Engineering an antibody Fv against a GIY-YIG domain-containing protein

The target was a bacterial GIY-YIG domain-containing protein: MFYVYVLRSLKDGRLYKGLTQDVTKRLKQHNQGENRSTKGFVPWELVFTKEFNSRPEARTYEKYLKSGSGREFLKEIL

The starting Fv, numbered sequentially along each chain, was: VH: EVQLVQSGAEVKKPGASVKVSCKASGYSFEIHSIHWVRQAPGQGLEWIGGILAYNGRAFYRRKFQGRVTMTADTSTSTVYMELSSLRSEDTAVYYCARARTLPNPLDYWGQGTLVTVSS VL: DVQVTQSPSSLSASVGDRVTITCRSSESKKYSDGSMLLSWYLHKPGKAPQLLIYEASTRASGVPDRFSGSGSGTDFTLTISSLQPEDFATYYCQQSSISNWTFGQGTKVEIK

Structure prediction before any mutation:
Amino acid sequence: MFYVYVLRSLKDGRLYKGLTQDVTKRLKQHNQGENRSTKGFVPWELVFTKEFNSRPEARTYEKYLKSGSGREFLKEIL
Amino acid sequence: EVQLVQSGAEVKKPGASVKVSCKASGYSFEIHSIHWVRQAPGQGLEWIGGILAYNGRAFYRRKFQGRVTMTADTSTSTVYMELSSLRSEDTAVYYCARARTLPNPLDYWGQGTLVTVSS
Amino acid sequence: DVQVTQSPSSLSASVGDRVTITCRSSESKKYSDGSMLLSWYLHKPGKAPQLLIYEASTRASGVPDRFSGSGSGTDFTLTISSLQPEDFATYYCQQSSISNWTFGQGTKVEIK
Repeated sequence: MFYVYVLRSLKDGRLYKGLTQDVTKRLKQHNQGENRSTKGFVPWELVFTKEFNSRPEARTYEKYLKSGSGREFLKEIL
Repeated sequence: EVQLVQSGAEVKKPGASVKVSCKASGYSFEIHSIHWVRQAPGQGLEWIGGILAYNGRAFYRRKFQGRVTMTADTSTSTVYMELSSLRSEDTAVYYCARARTLPNPLDYWGQGTLVTVSS
Repeated sequence: DVQVTQSPSSLSASVGDRVTITCRSSESKKYSDGSMLLSWYLHKPGKAPQLLIYEASTRASGVPDRFSGSGSGTDFTLTISSLQPEDFATYYCQQSSISNWTFGQGTKVEIK
């Protein structure tokens, strides 16, 4: 099972979008400062997940969420 | 296997509070939400609110805002719902249910907890 | 508040009949990502509710093929292609978002 997830920074409210098979582990890695792009904005909270049966489908959705249209969708649903 | 096991039936007087527990097992408790849904006698299902177990962030239906508190204990994989200032119309079966992914559906349900509020 | 209204409130049917239940949402449940956050549940007295359909048309694991969902936007349908004795229950549609979840009033299906 593949997950596309969205984190919100509790520091400044920015969003981070990612893809993983293990959301719990990945979220801990972000909050432990193990990711260069997110370590400056810890702590992070999980605000959205969506599951997929395949990595290609998840990757397509992740790309969508990182687009301008995806940002508008997240404003609509979050 | 995914299981949600709720605490037993409660009988309360008007004005009291009730706290119902929901112990989860068989899945990644931290990344899913637990929601509470009730059914009063002769009525349909009514969503009360939900909680994300990871950070304890809760969302309540506006009707219940100010009377309900939801908490999560990740060390025991248990969610609690406390409803205060009970009235006779709060008599219902209260269910906890897991959201499969945010914001999507309630796929596993507890067996229900009857709360009776008698004047 | 998003309102969801089911029709009919109750119905009686025979084993083998095709049964159709409709659900109308006061707002579109089709989101910008193409998802349709509308689900269907079955509820029998004395038992917990059971998920049947999610994303308007996707059957939950273990749900028999006779259950199907369709629709888009504001109008959604649950169909039971050949009613079985165990299908006597009340059915609910439900809309969802992150912080707002609403059930329809329910449709009681009685077996003749």

All structures and binding outcomes described here were computed, not measured.

The first variant combined heavy-chain R57Y and P103M with light-chain D33Y and was far inferior to the starting design by the score. Heavy-chain R57 and light-chain D33 had formed salt bridges with target E45 and K50, respectively, which tyrosine cannot do. The variant could not be placed reliably, so the cause remained uncertain.

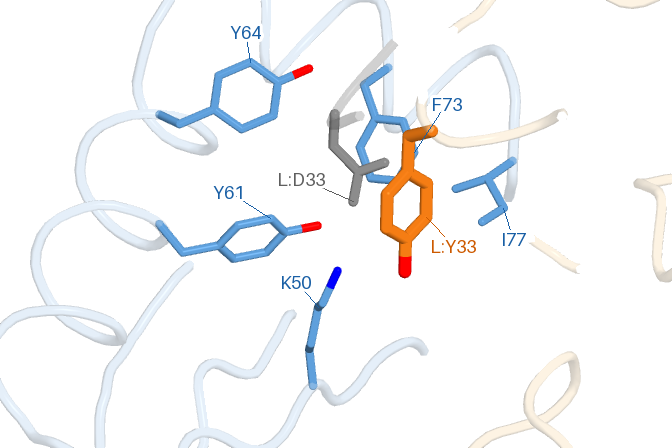
Light-chain D33Y laid onto the earlier pose, with the old side chain gray, the new one orange and target residues including K50, Y61 and Y64 blue. The close-ups each come from a single predicted structure, whose polar contacts are dashed; some don't hold up in repeat predictions, and the text doesn't count them.

Light-chain Y31S, G34A and I98Y, also made on the starting design, were predicted to tighten binding and gave a new running best. The serine's backbone hydrogen-bonded to target E76, and the alanine added packing against target F73. The tyrosine lay against target V47 and L78 and made a backbone-to-backbone hydrogen bond with I77. Together these gains apparently outweighed losses such as the salt bridge from light-chain D33.

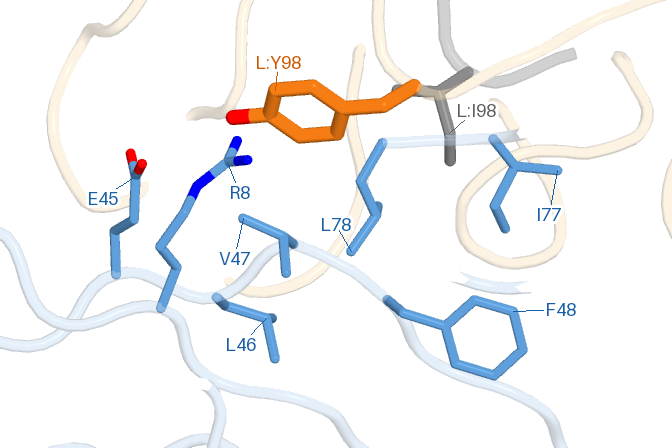
Light-chain I98Y beside target V47, I77 and L78.

Heavy-chain S28T and L52Q with light-chain S97R left predicted binding about the same and were not kept. The glutamine hydrogen-bonded to the backbone of target L46, but the threonine only grazed target T24, and the arginine rested against target I77 as serine had.

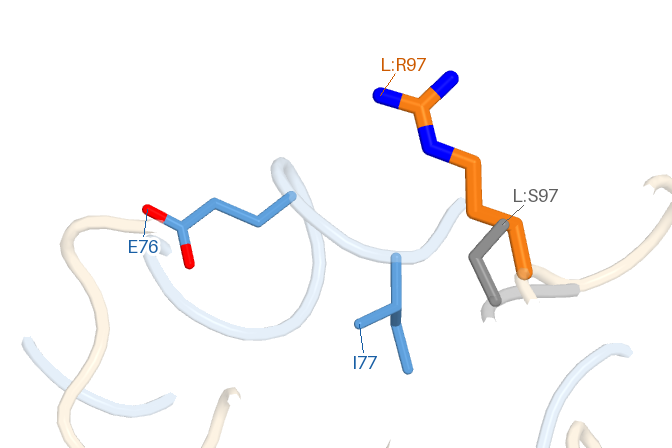
Light-chain S97R beside target E76 and I77.

A variant with heavy-chain I31L and L102D and light-chain Y98R was expected to be a weaker binder. Heavy-chain L102 had covered the hydrophobic target residues L46, V47 and F48, whereas aspartate made only glancing contact. The arginine brought a positive charge close to target R8. Either mismatch could have contributed.

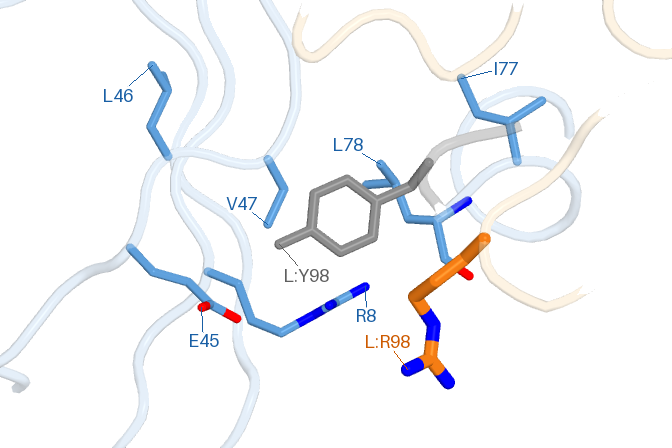
Light-chain Y98R near target R8, I77 and L78.

Heavy-chain I31V with light-chain S31G and L37R was predicted to bind much more weakly. The shorter valine retained target V23 but lost T24 and L46, and the glycine made no lasting contact. The arginine traded packing against target F73 for a salt bridge with E76, apparently too little compensation.

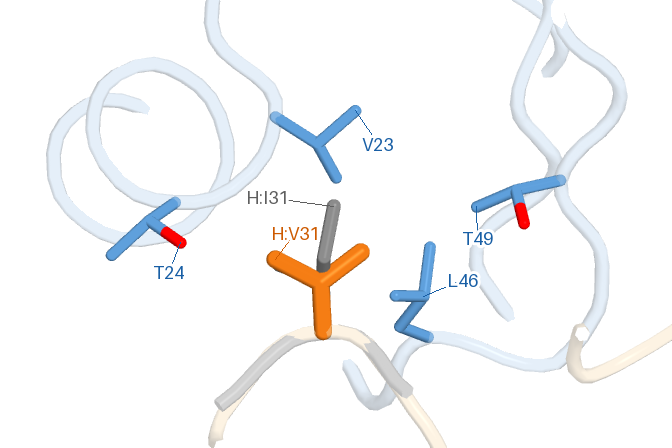
Heavy-chain I31V beside target V23, T24 and L46.

Combining heavy-chain S28T and A53P with light-chain M36A was superior by the score, and all three substitutions were carried forward. The contacts did not explain this. The threonine only brushed target T24, the other two positions had no steady contact before or after, and heavy-chain Y54 lost its contacts with target E45 and L46.

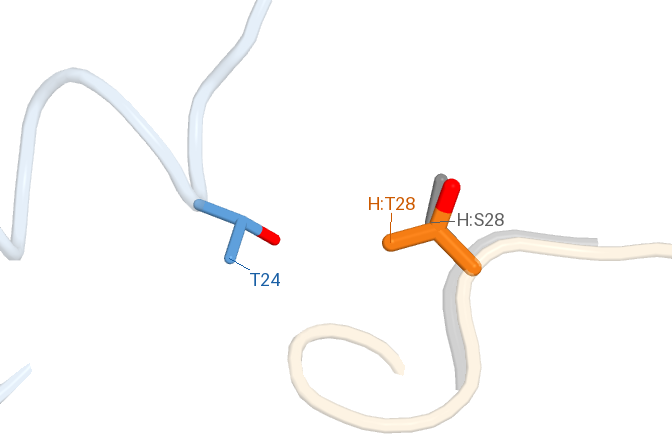
Heavy-chain S28T near target T24.

Heavy-chain L52Q alone was about level with the running best by the score and was set aside. Glutamine gave up the leucine's packing against target L46, while heavy-chain Y54 regained contact there, so the changes may have cancelled.

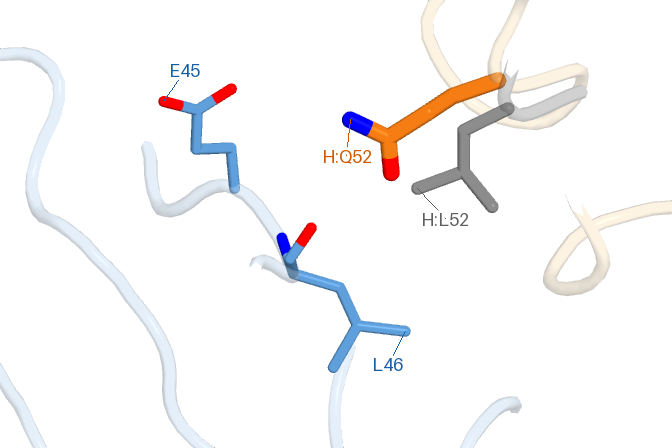
Heavy-chain L52Q beside target E45 and L46.

Heavy-chain T101Q with light-chain K30D and Y98S was expected to be a far weaker binder. The glutamine lost the threonine's packing against target T49 and E51, and the aspartate placed a negative charge near target E76. The serine preserved the backbone bond to target I77 but, lacking the aromatic ring, no longer reached V47.

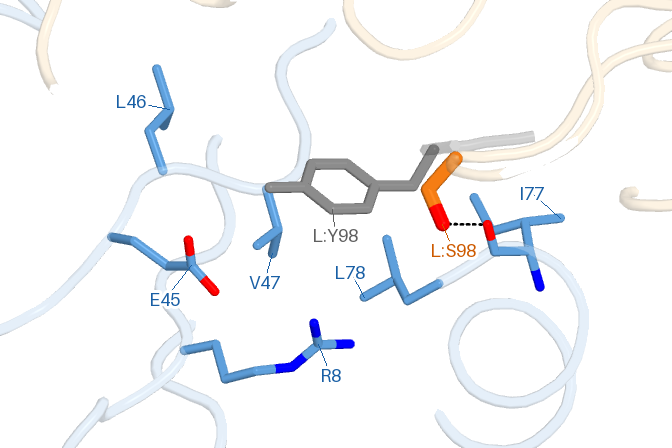
Light-chain Y98S near target V47, I77 and L78.

The adjacent heavy-chain substitutions T101I, L102I and P103V were far inferior by the score. I102 still covered target L46, V47 and F48, but the backbone hydrogen bonding to T49 disappeared, as did the salt bridge from heavy-chain R100 to target E51. Replacing leucine and proline with β-branched residues may have altered the loop's shape.

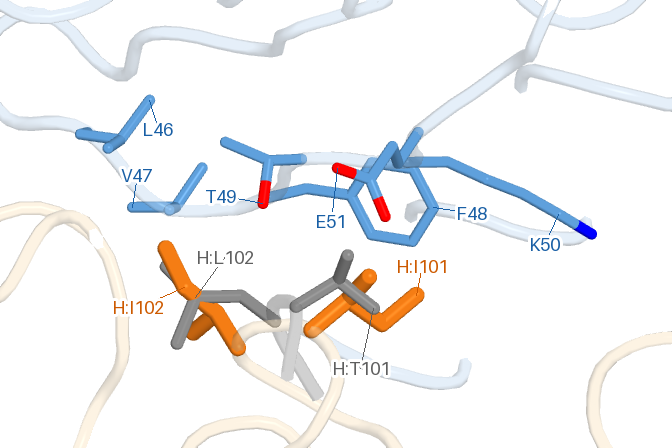
Heavy-chain L102I and T101I along target L46 to E51.

Weaker binding was predicted for heavy-chain I31D with light-chain K30H and L37I. The aspartate hydrogen-bonded to target T24 but surrendered the packing against V23, T24 and L46. The two light-chain positions lost their packing against target E72 and F73, respectively.

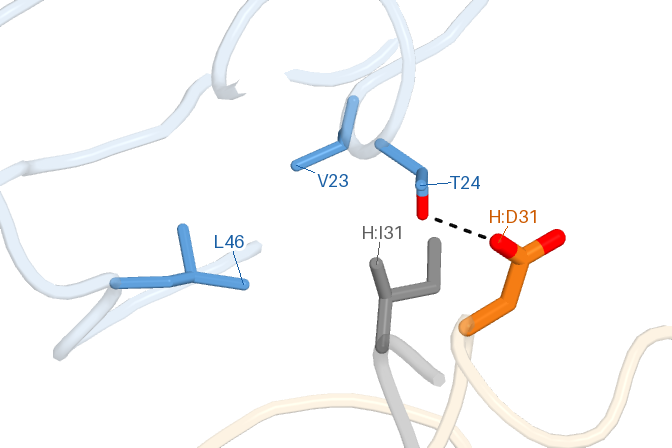
Heavy-chain I31D beside target V23, T24 and L46.

Heavy-chain I31T alone was predicted to bind more tightly and became the running best. Threonine lost contact with target V23 but hydrogen-bonded to T24 while still packing against T24 and L46. With both a hydroxyl and a methyl group, it probably suited this partly polar patch better than isoleucine or aspartate. Heavy-chain Y54 also gained a hydrogen bond to target N31.

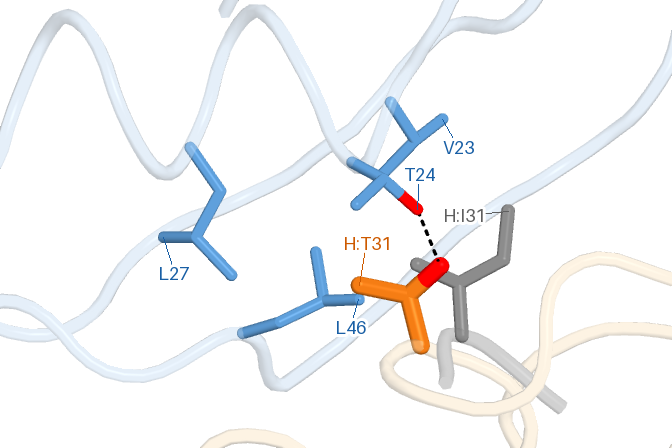
Heavy-chain I31T beside target V23, T24, L27 and L46.

Heavy-chain Y54L with light-chain K29Y and A34G was far inferior by the score. Leucine could not supply the hydrogen bond to target N31, the new tyrosine lost the lysine's bond to the backbone of target E76, and glycine removed packing against target F73.

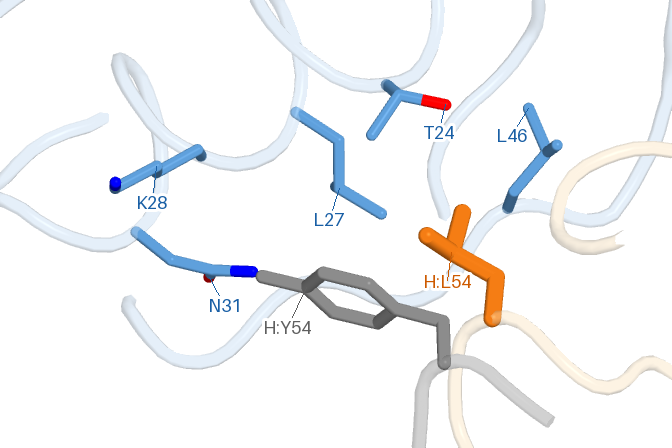
Heavy-chain Y54L near target L27, K28 and N31.

A much weaker binder was expected from heavy-chain R100K and L102K with light-chain S31L. No dependable model of the complex emerged, so the new contacts were unknown. A charged lysine where leucine had covered target L46, V47 and F48 was one plausible liability.

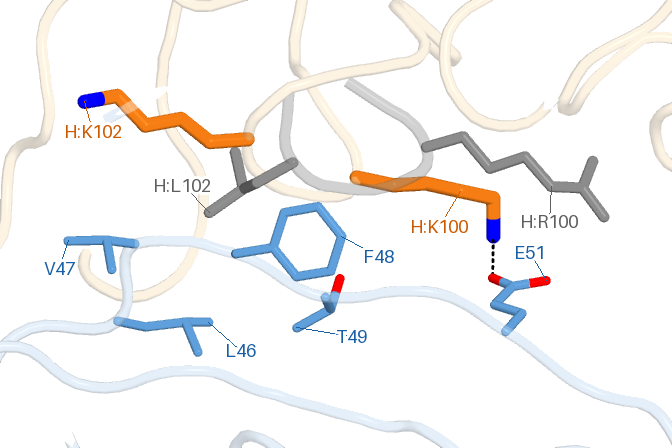
Heavy-chain L102K and R100K with target F48, T49 and E51.

Heavy-chain L52N and L102A with light-chain S31F were predicted to weaken binding. Alanine kept the backbone pairing with target T49 but lost the leucine's hydrophobic packing. Phenylalanine lay against target F73 and E76 without the serine's backbone hydrogen bond. The Fv also shifted on the target, and heavy-chain R100 lost its salt bridge.

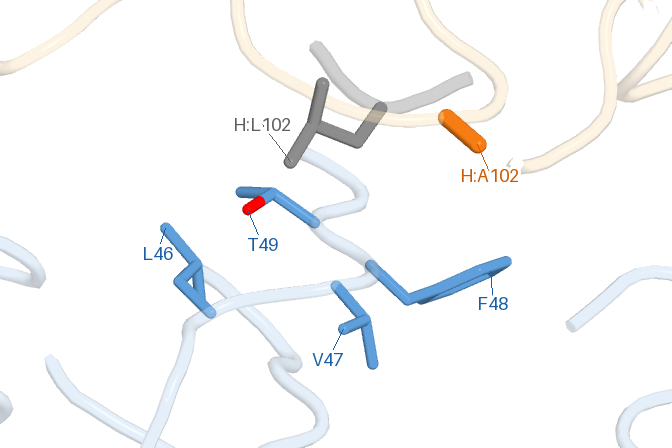
Heavy-chain L102A beside target L46 to T49.

When heavy-chain L102A and light-chain S31F were instead joined by heavy-chain R100I, the variant was far inferior to the running best by the score. Isoleucine could not form the salt bridge to target E51, and alanine only skimmed target V47 and F48. The phenylalanine's added packing against target E72 and E76 apparently could not offset the losses.

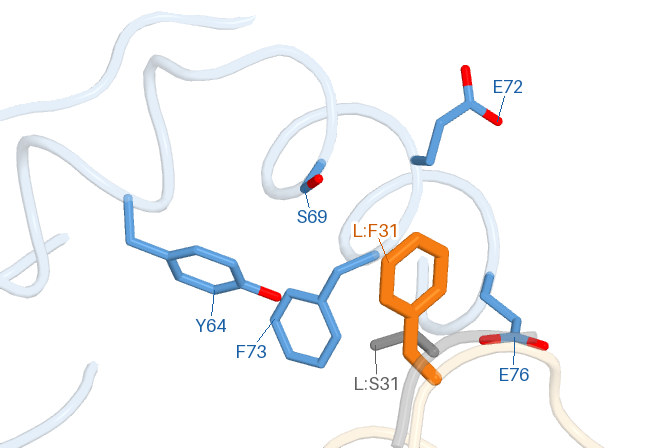
Light-chain S31F near target E72, F73 and E76.

Light-chain S97I alone was predicted to bind much more weakly. Both residues rested against target I77, so the local contact did not explain the result. Heavy-chain T31 lost its hydrogen bond to target T24 and its packing against L46, suggesting an effect transmitted across the interface. Size alone seemed an unlikely cause, since arginine had been tolerated here in an earlier combination.

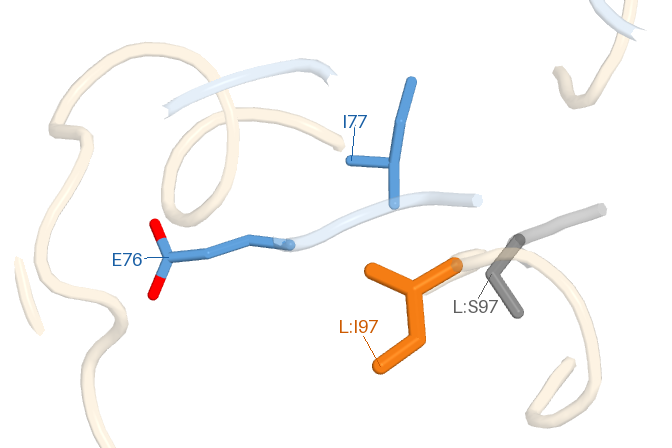
Light-chain S97I beside target E76 and I77.

Heavy-chain Y54Q and L102A with light-chain K29F gave a variant expected to be a far weaker binder. The replaced residues had engaged separate parts of the target, around N31, F48 and E76. The variant's position on the target was too uncertain to show which changes mattered.

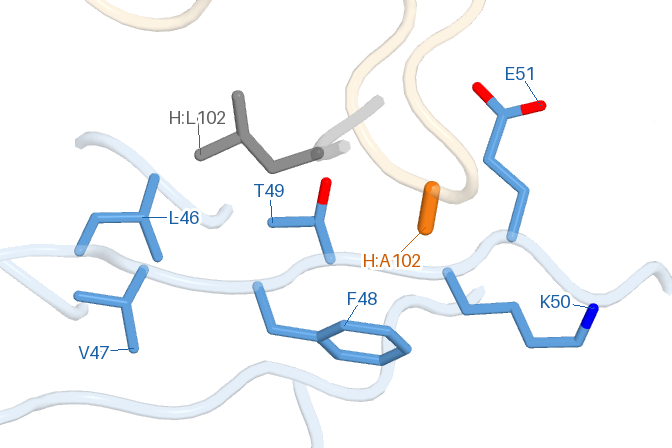
Heavy-chain L102A laid onto the earlier pose, beside target L46 to E51.

Heavy-chain T31L with light-chain S31Y and D33M was far inferior by the score. Each position lost a hydrogen bond, to target T24, E76 and Y64, respectively. The leucine also exchanged packing against target L46 for V23, and the tyrosine scarcely met the target.

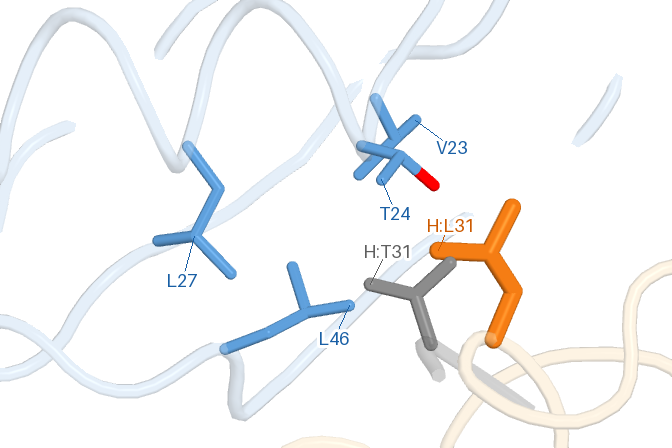
Heavy-chain T31L beside target V23, T24 and L46.

The best design overall carried heavy-chain S28T, I31T and A53P with light-chain Y31S, G34A, M36A and I98Y. Its interface was modelled with confidence, and it was predicted to bind much more tightly than the starting Fv. Its sequence was: VH: EVQLVQSGAEVKKPGASVKVSCKASGYTFETHSIHWVRQAPGQGLEWIGGILPYNGRAFYRRKFQGRVTMTADTSTSTVYMELSSLRSEDTAVYYCARARTLPNPLDYWGQGTLVTVSS VL: DVQVTQSPSSLSASVGDRVTITCRSSESKKSSDASALLSWYLHKPGKAPQLLIYEASTRASGVPDRFSGSGSGTDFTLTISSLQPEDFATYYCQQSSYSNWTFGQGTKVEIK

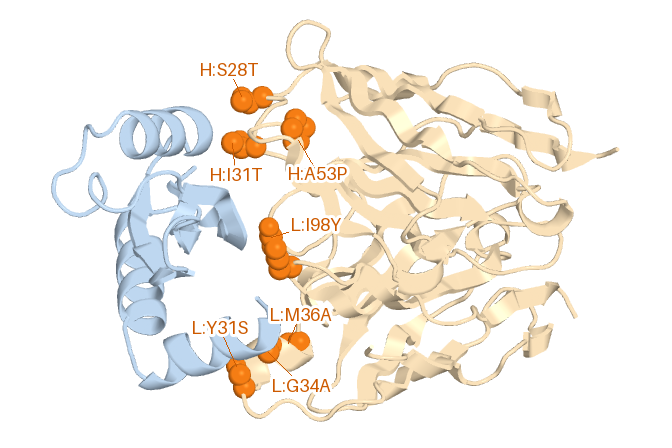
The final complex, with the target pale blue, the binder pale orange and side chains that differ from the start as orange spheres.

The predictions favored a binder that covered the target strand from E45 to E51 with a hydrophobic centre and charged ends. Heavy-chain L102 supplied packing and backbone pairing, supported by heavy-chain T101 and P103, while heavy-chain R57 and R100 and light-chain E55 met target E45, E51 and K50, respectively. Against the nearby helix, the best-isolated preference was for threonine at heavy-chain position 31, bridging target T24 and L46, with heavy-chain Y54 reaching target N31.

Around target F73 to L78, the predictions favored small residues at light-chain positions 31 and 34 together with tyrosine at 98, while retaining light-chain K29, D33 and L37. They disfavored isoleucine at light-chain position 97. On the less certain evidence of combined substitutions, they also disfavored charged, shortened or β-branched replacements for heavy-chain L102, and like charges beside target R8 or E76.